# Fitting a nanobody to the exposed strands of a cupin

This site on an Enterobacterales cupin posed a mixed chemical problem. Aromatic and aliphatic side chains lay among basic and acidic ones, mostly on β-strands. A binder had to cover the greasy patches without stranding charges or backbone hydrogen-bonding groups.

Target: MYRDIYFFDGRSVIRNFQDEYDNLVTFGFMVKGKYRWLAETTEHFRIYSGEAYFIIEGKRTLVQSGDEIIVPKNLTFEVEVTEHLDYRCFYD

Starting nanobody: QVQLQESGGGLVQAGGSLRLSCAASGGTEDIKSNAWFRQAPGKAREFAAGIFAEFGIIDYEDSVKGRFTISRDNAKNTMYLQMNSLKPEDTAVYYCAADSFIIMGHQGRKDLYDYWGKGTQVTVSS

Backbone model:
């Protein structure tokens, strides 16, 4: 069974939900820190608030409130959160 | 650069216990993820147990649940694997792995870990 809820230092939360069409949607709140992910499918991040750098194939991209960033499938990527990040993630 | 050294391997009878240690040095303040992998003869290196983030999401491979316990002593920069009720099929080289990032899912994937020890042999006799 999937377990996508992580409590890092007691302050970070990741929760998965199904939308009305049974698509997975992740609601994430990440405190400052450095995180490593594997995108098994293409991941579409929408940033609600906060600030982070996404490192995708070595390229650092700043994201802030209202930004979107797409991570191609089959990539390991990193996220360096500099201000508590509130985001939604959608999957292909 | 982080360096990892395993110890505590050896020969033990089935049903016995062994405690492995993984001592870390060289920039250890940045380690956020630790795992034990094992490689049985003729098999791929596979995840056994991991501890992720400072207050510990802990995960175990199904065949070791209830028998193995992973722990970490941050003051000593040392991770431990307590192995109880050992079986001959637990015979393997056990590797310590670490990473400076908090690994977000798929923790059994060895390609997510940047740092590795050289391994310690565990042999469980019948």
């Amino acid at each position: 069974m999937y377990r996508d809820i992580y409590f890092f230092d007691g302050r970070s939360v990741i929760r998965n939900f199904q939308d009305e069409y049974d698509n997975l949607v992740t609601f994430g709140f990440m405190v400052k820190g450095k995180y490593r992910w594997l995108a098994e499918t293409t991941e579409h991040f929408r940033i609600y608030s906060g600030e982070a750098y996404f490192i995708i194939e070595g390229k650092r991209t700043l994201v802030q409130s209202g930004d979107e960033i797409i991570v191609p499938k089959n990539l390991t990527f990193e996220v360096e959160v500099t201000e508590h990040l509130d985001y939604r993630c959608f999957y292909d | 650069q982080v360096q990892l050294q395993e110890s505590g391997g050896g020969l033990v009878q089935a049903g016995g216990s062994l405690r492995l240690s993984c001592a870390a040095s060289g920039g250890t303040e940045d380690i956020k993820s630790n795992a034990w992998f094992r490689q049985a003869p003729g098999k791929a290196r596979e995840f056994a147990a991991g501890i992720f983030a400072e207050f510990g999401i802990i995960d175990y491979e199904d065949s070791v649940k209830g028998r193995f316990t992973i722990s970490r002593d941050n003051a000593k920069n040392t991770m431990y694997l307590q192995m109880n009720s050992l079986k001959p099929e637990d015979t393997a080289v056990y590797y310590c792995a670490a990473d400076s990032f908090i690994i977000m899912g798929h923790q059994g994937r060895k390609d997510l870990y940047d740092y590795w020890g050289k391994g310690t042999q565990v042999t469980v006799s019948s």

All structures and effects here were computed, with outcomes drawn from comparisons of predicted interfaces, and none was measured. Numbering runs sequentially along each chain, without an antibody scheme. Target residues are always labelled as such, and all others belong to the nanobody. The parent is the best design at the time of each trial.

## Trial 1: S100T + R109Q

In CDR3, S100 grazed target K34 and R109 lay against target L38. A first look at the pair suggested no change in predicted binding, so the parent stayed. Both replacements kept those contacts, suggesting that covering the leucine did not require a positive charge.

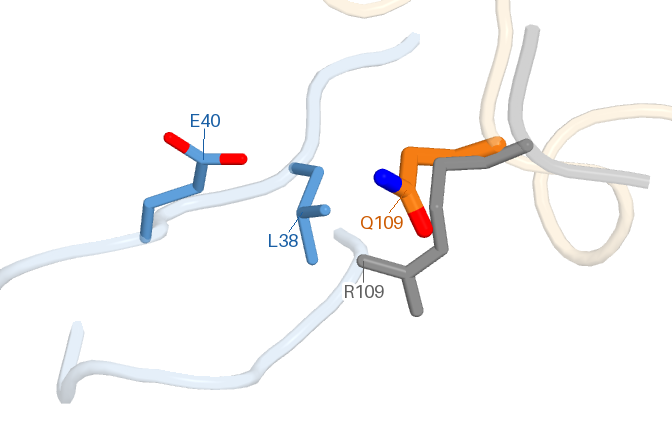
R109Q near target L38 and E40, with the old side chain gray, the new one orange and target residues blue. In every panel, a dashed line is a polar contact in that particular model; only those that persist from model to model count as bonds in the text.

## Trial 2: F101D + I103Q

In CDR3, F101 rested on target K34, Y35, R36 and E78, while I103 only brushed target R36. Introduced into the parent, the pair produced a large predicted loss in binding. No reliable pose emerged. Losing the ring's broad contact was the likelier cause, despite the basic residues available to an aspartate.

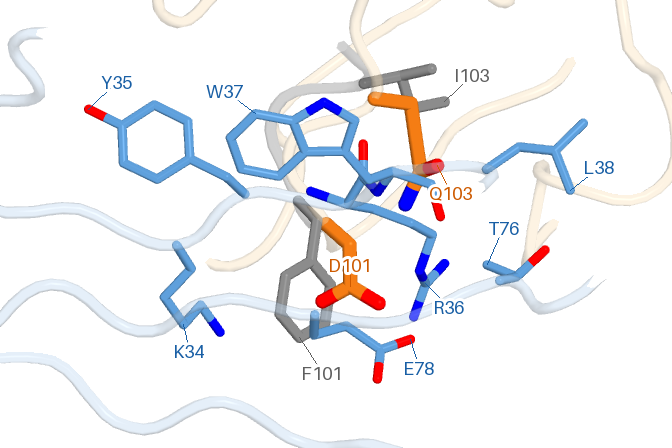
F101D + I103Q overlaid on the parent's pose, near target K34, Y35, R36 and E78.

## Trial 3: F55H + F101M

F55 in CDR2 leaned on target loop residue D9, and F101 covered the patch around target Y35. These substitutions strongly disfavored modelled binding and left the pose uncertain. Methionine is hydrophobic but lacks a flat face, and histidine is more polar than phenylalanine, so either could have been responsible.

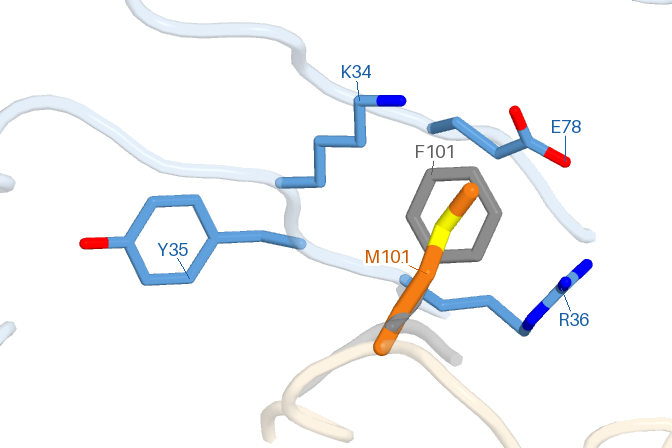
F101M beside target K34, Y35, R36 and E78.

## Trial 4: D99N + G105V

In CDR3, D99 formed a salt bridge with target R36, while G105 had no consistent partner. This pair seemed to hurt predicted binding badly, and the nanobody could not be placed reliably. Asparagine removed the charge behind the bridge, though a branched valine might also have strained the loop.

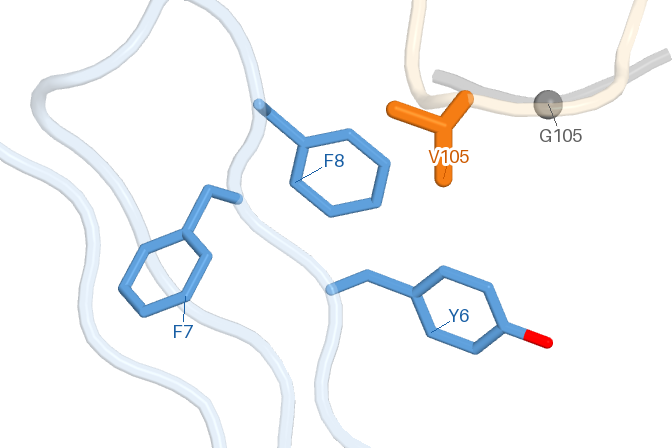
G105V with target Y6, F7 and F8.

## Trial 5: F101Y + D111E

F101 sat against target K34, Y35, R36 and E78, and D111 in CDR3 made no lasting contact. Together the substitutions produced a predicted gain in binding, and the variant became the parent.

Y101 kept the ring contacts and added a hydrogen bond to target E80, while E111 just reached target T76. D99 also settled against target R36, and L112 against target L38. Adding a polar group while preserving the ring plausibly helped, but neither substitution was tested alone.

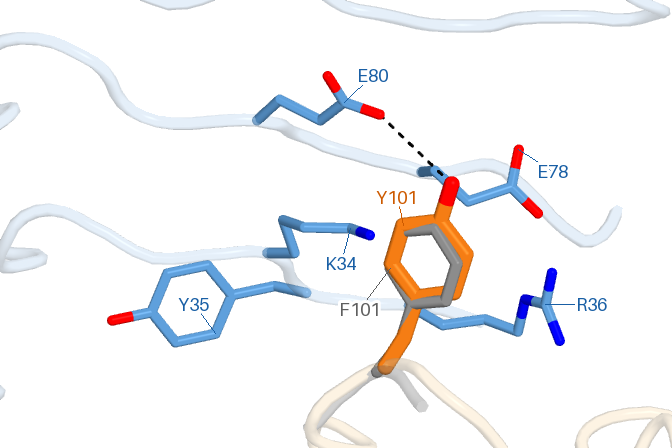
F101Y among target K34, Y35, R36, E78 and E80.

## Trial 6: I57Y + K110L

I57 in CDR2 contacted target F8, whereas K110 in CDR3 had no regular partner. Applied to the parent, the pair favored predicted binding, and both were carried forward.

Y57 only skimmed target F7 and F8, and L110 still made no stable contact. H106 gained contact with target L38, while A53 lost contact with target D9. These small shifts did not explain the improvement.

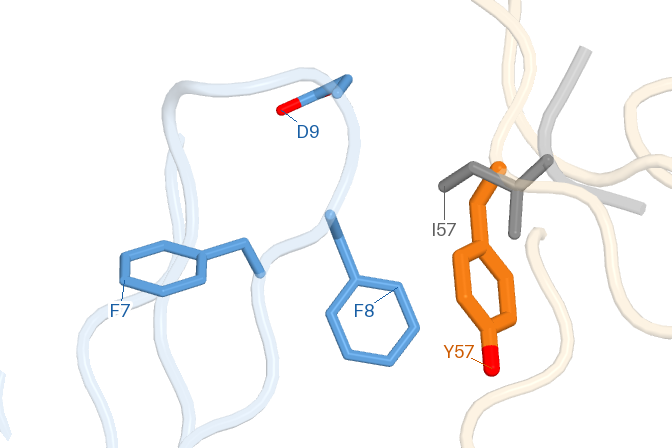
I57Y near target F7, F8 and D9.

## Trial 7: Y57I + M104I

Y57 lightly touched target F7 and F8. M104 in CDR3 nestled among target I14, M30, Y35 and W37, with a backbone hydrogen bond to target R36. The pair looked neutral for predicted binding and was not kept.

I57 met target Y6 and F8. I104 kept the backbone bond and most of the packing, trading target M30 for target Y6 and F8. The hydrophobic patch apparently accepted another sizeable aliphatic side chain, unless the two effects cancelled.

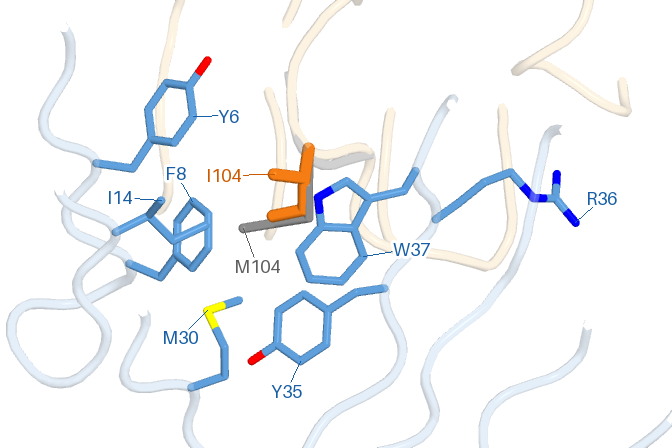
M104I among target Y6, F8, I14, M30, Y35, R36 and W37.

## Trial 8: Y101T + L112I

Y101 covered its patch and hydrogen-bonded to target E80. L112 in CDR3 lay across target R36, L38 and T76, with a backbone hydrogen bond to that arginine. The substitutions caused a steep loss in computed binding, with no dependable pose. Threonine probably could not replace the ring's surface, and isoleucine's branching may also have fitted poorly.

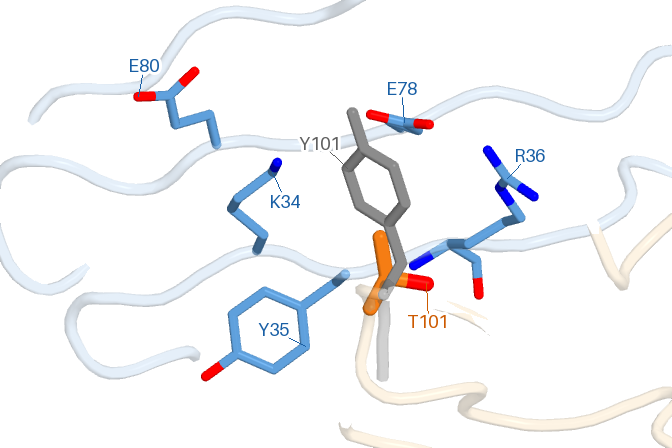
Y101T with target K34, Y35, R36, E78 and E80.

## Trial 9: Y101E + H106M

Y101 spanned the patch from target K34 to E80, and H106 in CDR3 touched target L38 and E40. The pair heavily disfavored predicted binding and gave no trustworthy pose. Glutamate would have put negative charge near target E78 and E80 while removing the ring. The methionine's share was unclear.

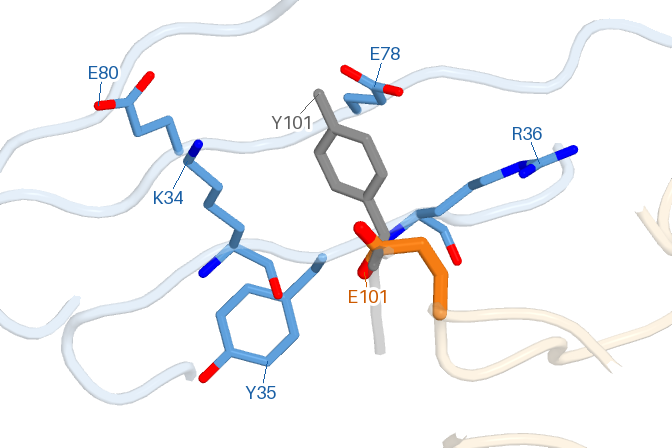
Y101E with target K34, Y35, R36, E78 and E80.

## Trial 10: Y101F + I102L

Y101's hydroxyl reached target E80. I102 in CDR3 touched target Y35 and made backbone hydrogen bonds with target K34 and R36. This conservative pair appeared to weaken predicted binding greatly.

F101 lost the hydrogen bond but kept its packing, while L102 retained its contacts and added target R11. Since phenylalanine had served in the starting design, suspicion also fell on leucine. Isoleucine's β-branching favors strand geometry, although the contacts did not explain so large a drop.

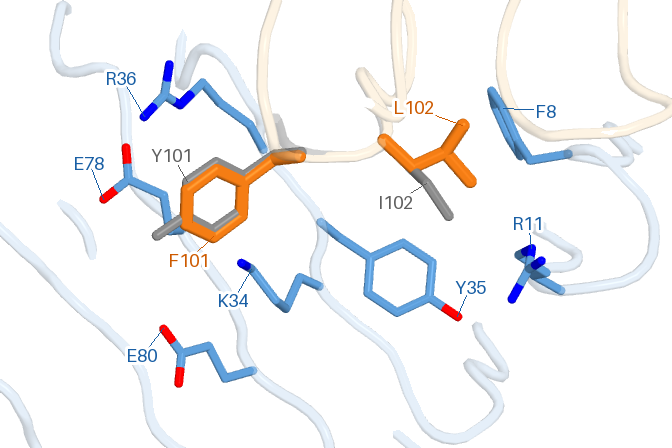
Y101F + I102L near target F8, R11, K34, Y35, R36 and E80.

## Trial 11: D99F + I102S

D99 paired with target R36, and I102 ran alongside target K34 to R36. In the parent, these substitutions produced a major predicted loss, and the pose became unreliable. Removing both a salt bridge and a hydrophobic, strand-favoring residue probably undermined the centre of the interface.

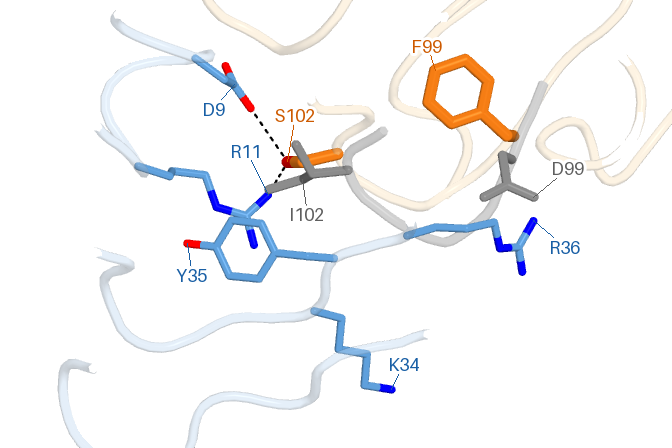
D99F + I102S near target D9, R11, K34, Y35 and R36.

## Trial 12: F55H + E111V

F55 lay against target D9 and R11, while E111 grazed target L38 and T76. The pair sharply disfavored modelled binding, leaving no well-defined pose. F55H had now appeared in two such variants, hinting that phenylalanine mattered there, though neither isolated it.

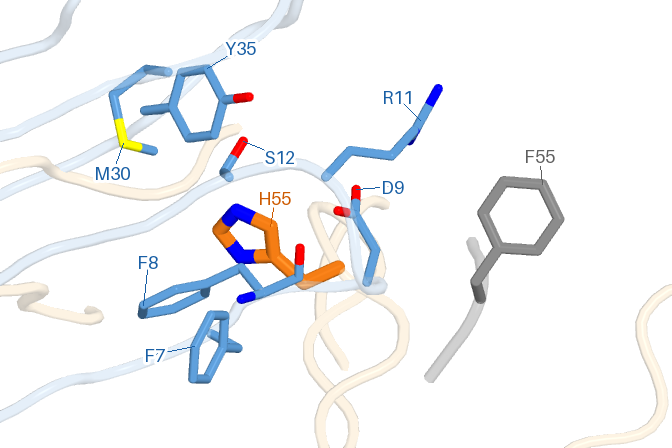
F55H overlaid on the parent's pose, near target F8, D9 and R11.

## Trial 13: R109F + L112M

R109 touched target L38 and formed a salt bridge with target E40. L112 covered target R36, L38 and T76 and bonded to the arginine through its backbone. Predicted binding seemed about unchanged, so the parent stayed.

F109 kept the leucine contact without the bridge. M112 lost the backbone bond but extended its packing to target W37. Added nonpolar contact may have offset the polar losses.

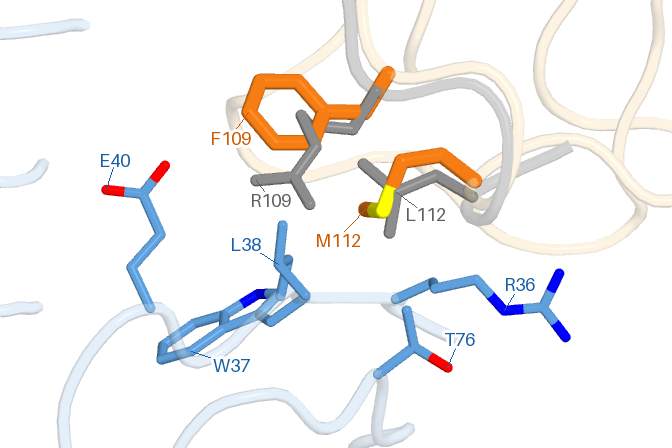
R109F + L112M against target R36, W37, L38, E40 and T76.

## Trial 14: I102Q + D114Q

I102 paired with the target strand around Y35, and D114 in CDR3 formed a salt bridge with target R36. The substitutions produced a predicted loss in binding. Q102 preserved the backbone bonds and packing, but Q114 hardly reached the arginine. The missing bridge was the visible explanation, though losing isoleucine could also have contributed.

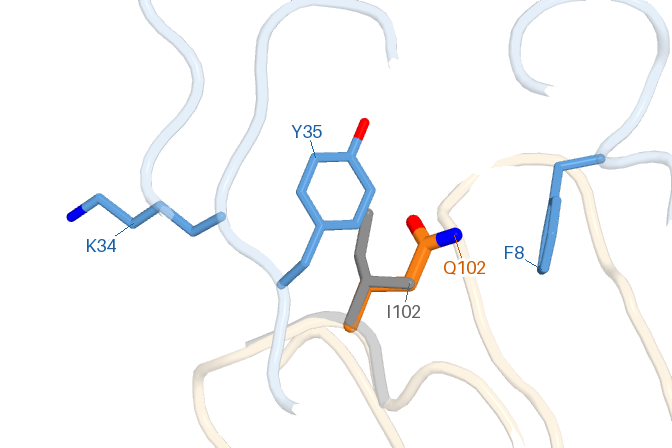
I102Q near target F8, K34 and Y35.

## Trial 15: I102Y + M104P

I102 bonded to the backbone of target K34 and R36, while M104 filled the hydrophobic patch and bonded to the backbone of target R36. The pair strongly disfavored predicted binding.

Y102 kept its backbone bonds but swapped target Y35 for target R11. P104 lost target I14, M30 and the backbone bond. Proline's short reach and missing amide hydrogen probably suited this strand poorly.

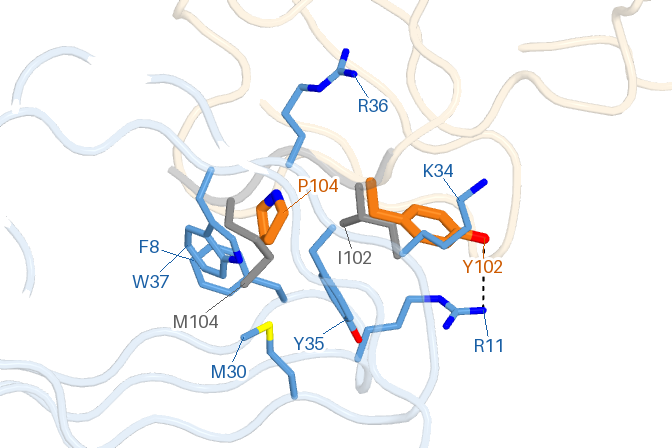
I102Y + M104P near target F8, R11, M30, Y35, R36 and W37.

## Trial 16: G105D + H106Q

G105 had no persistent contact, and H106 rested on target L38 and E40. This pair seemed to help predicted binding, and the variant became the parent.

D105 hydrogen-bonded to target W37. Q106 lay against target W37 and L38 and bonded to the latter's backbone, while L112 also gained contact with the tryptophan. These additions apparently outweighed the loss of Y101's bond to target E80 and M104's backbone bond to target R36.

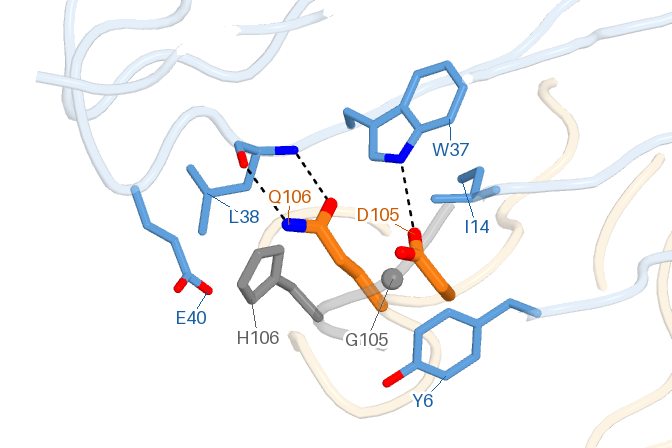
G105D + H106Q near target Y6, I14, W37, L38 and E40.

## Trial 17: A53G + M104V

A53 in CDR2 touched target F8, and M104 reached target F8, S12, I14, M30, Y35 and W37. The substitutions lowered computed binding and were not kept.

G53 merely brushed target D9. V104 regained the backbone bond to target R36 but packed only against target Y35 and W37, and D105 lost its hydrogen bond. The smaller side chains probably left too much hydrophobic surface uncovered.

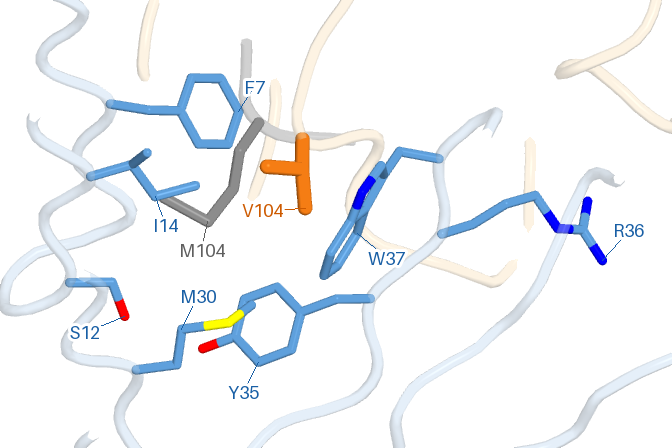
M104V with target I14, M30, Y35, R36 and W37.

## What this target wants from a binder

The best design came from trial 16 and carried I57Y + F101Y + G105D + H106Q + K110L + D111E. Its interface was modelled with confidence, and its predicted binding was far better than the start's.

Final nanobody: QVQLQESGGGLVQAGGSLRLSCAASGGTEDIKSNAWFRQAPGKAREFAAGIFAEFGYIDYEDSVKGRFTISRDNAKNTMYLQMNSLKPEDTAVYYCAADSYIIMDQQGRLELYDYWGKGTQVTVSS

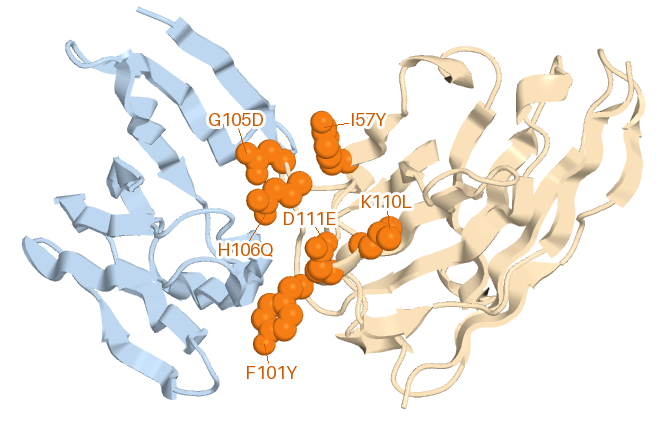
The final complex, with the target pale blue, the nanobody pale orange and side chains that differ from the start as orange spheres.

The predictions favored a CDR3 that paired with the target strand at K34 to R36. That meant an aromatic ring at 101, isoleucine at 102 and a sizeable aliphatic residue, methionine or isoleucine, at 104. They also favored aspartates at 99 and 114 for target R36, and polar D105 and Q106 beside target W37 and L38. In CDR2, F52, A53 and Y57 covered target F8, while F55 met target D9 and R11.

Position 109 appeared tolerant, and 112 accepted leucine or methionine. The predictions argued against removing the ring at 101, replacing I102 or F55, neutralizing the aspartates at 99 and 114, or putting valine or proline at 104. Because substitutions came in pairs, each of these preferences remained an inference.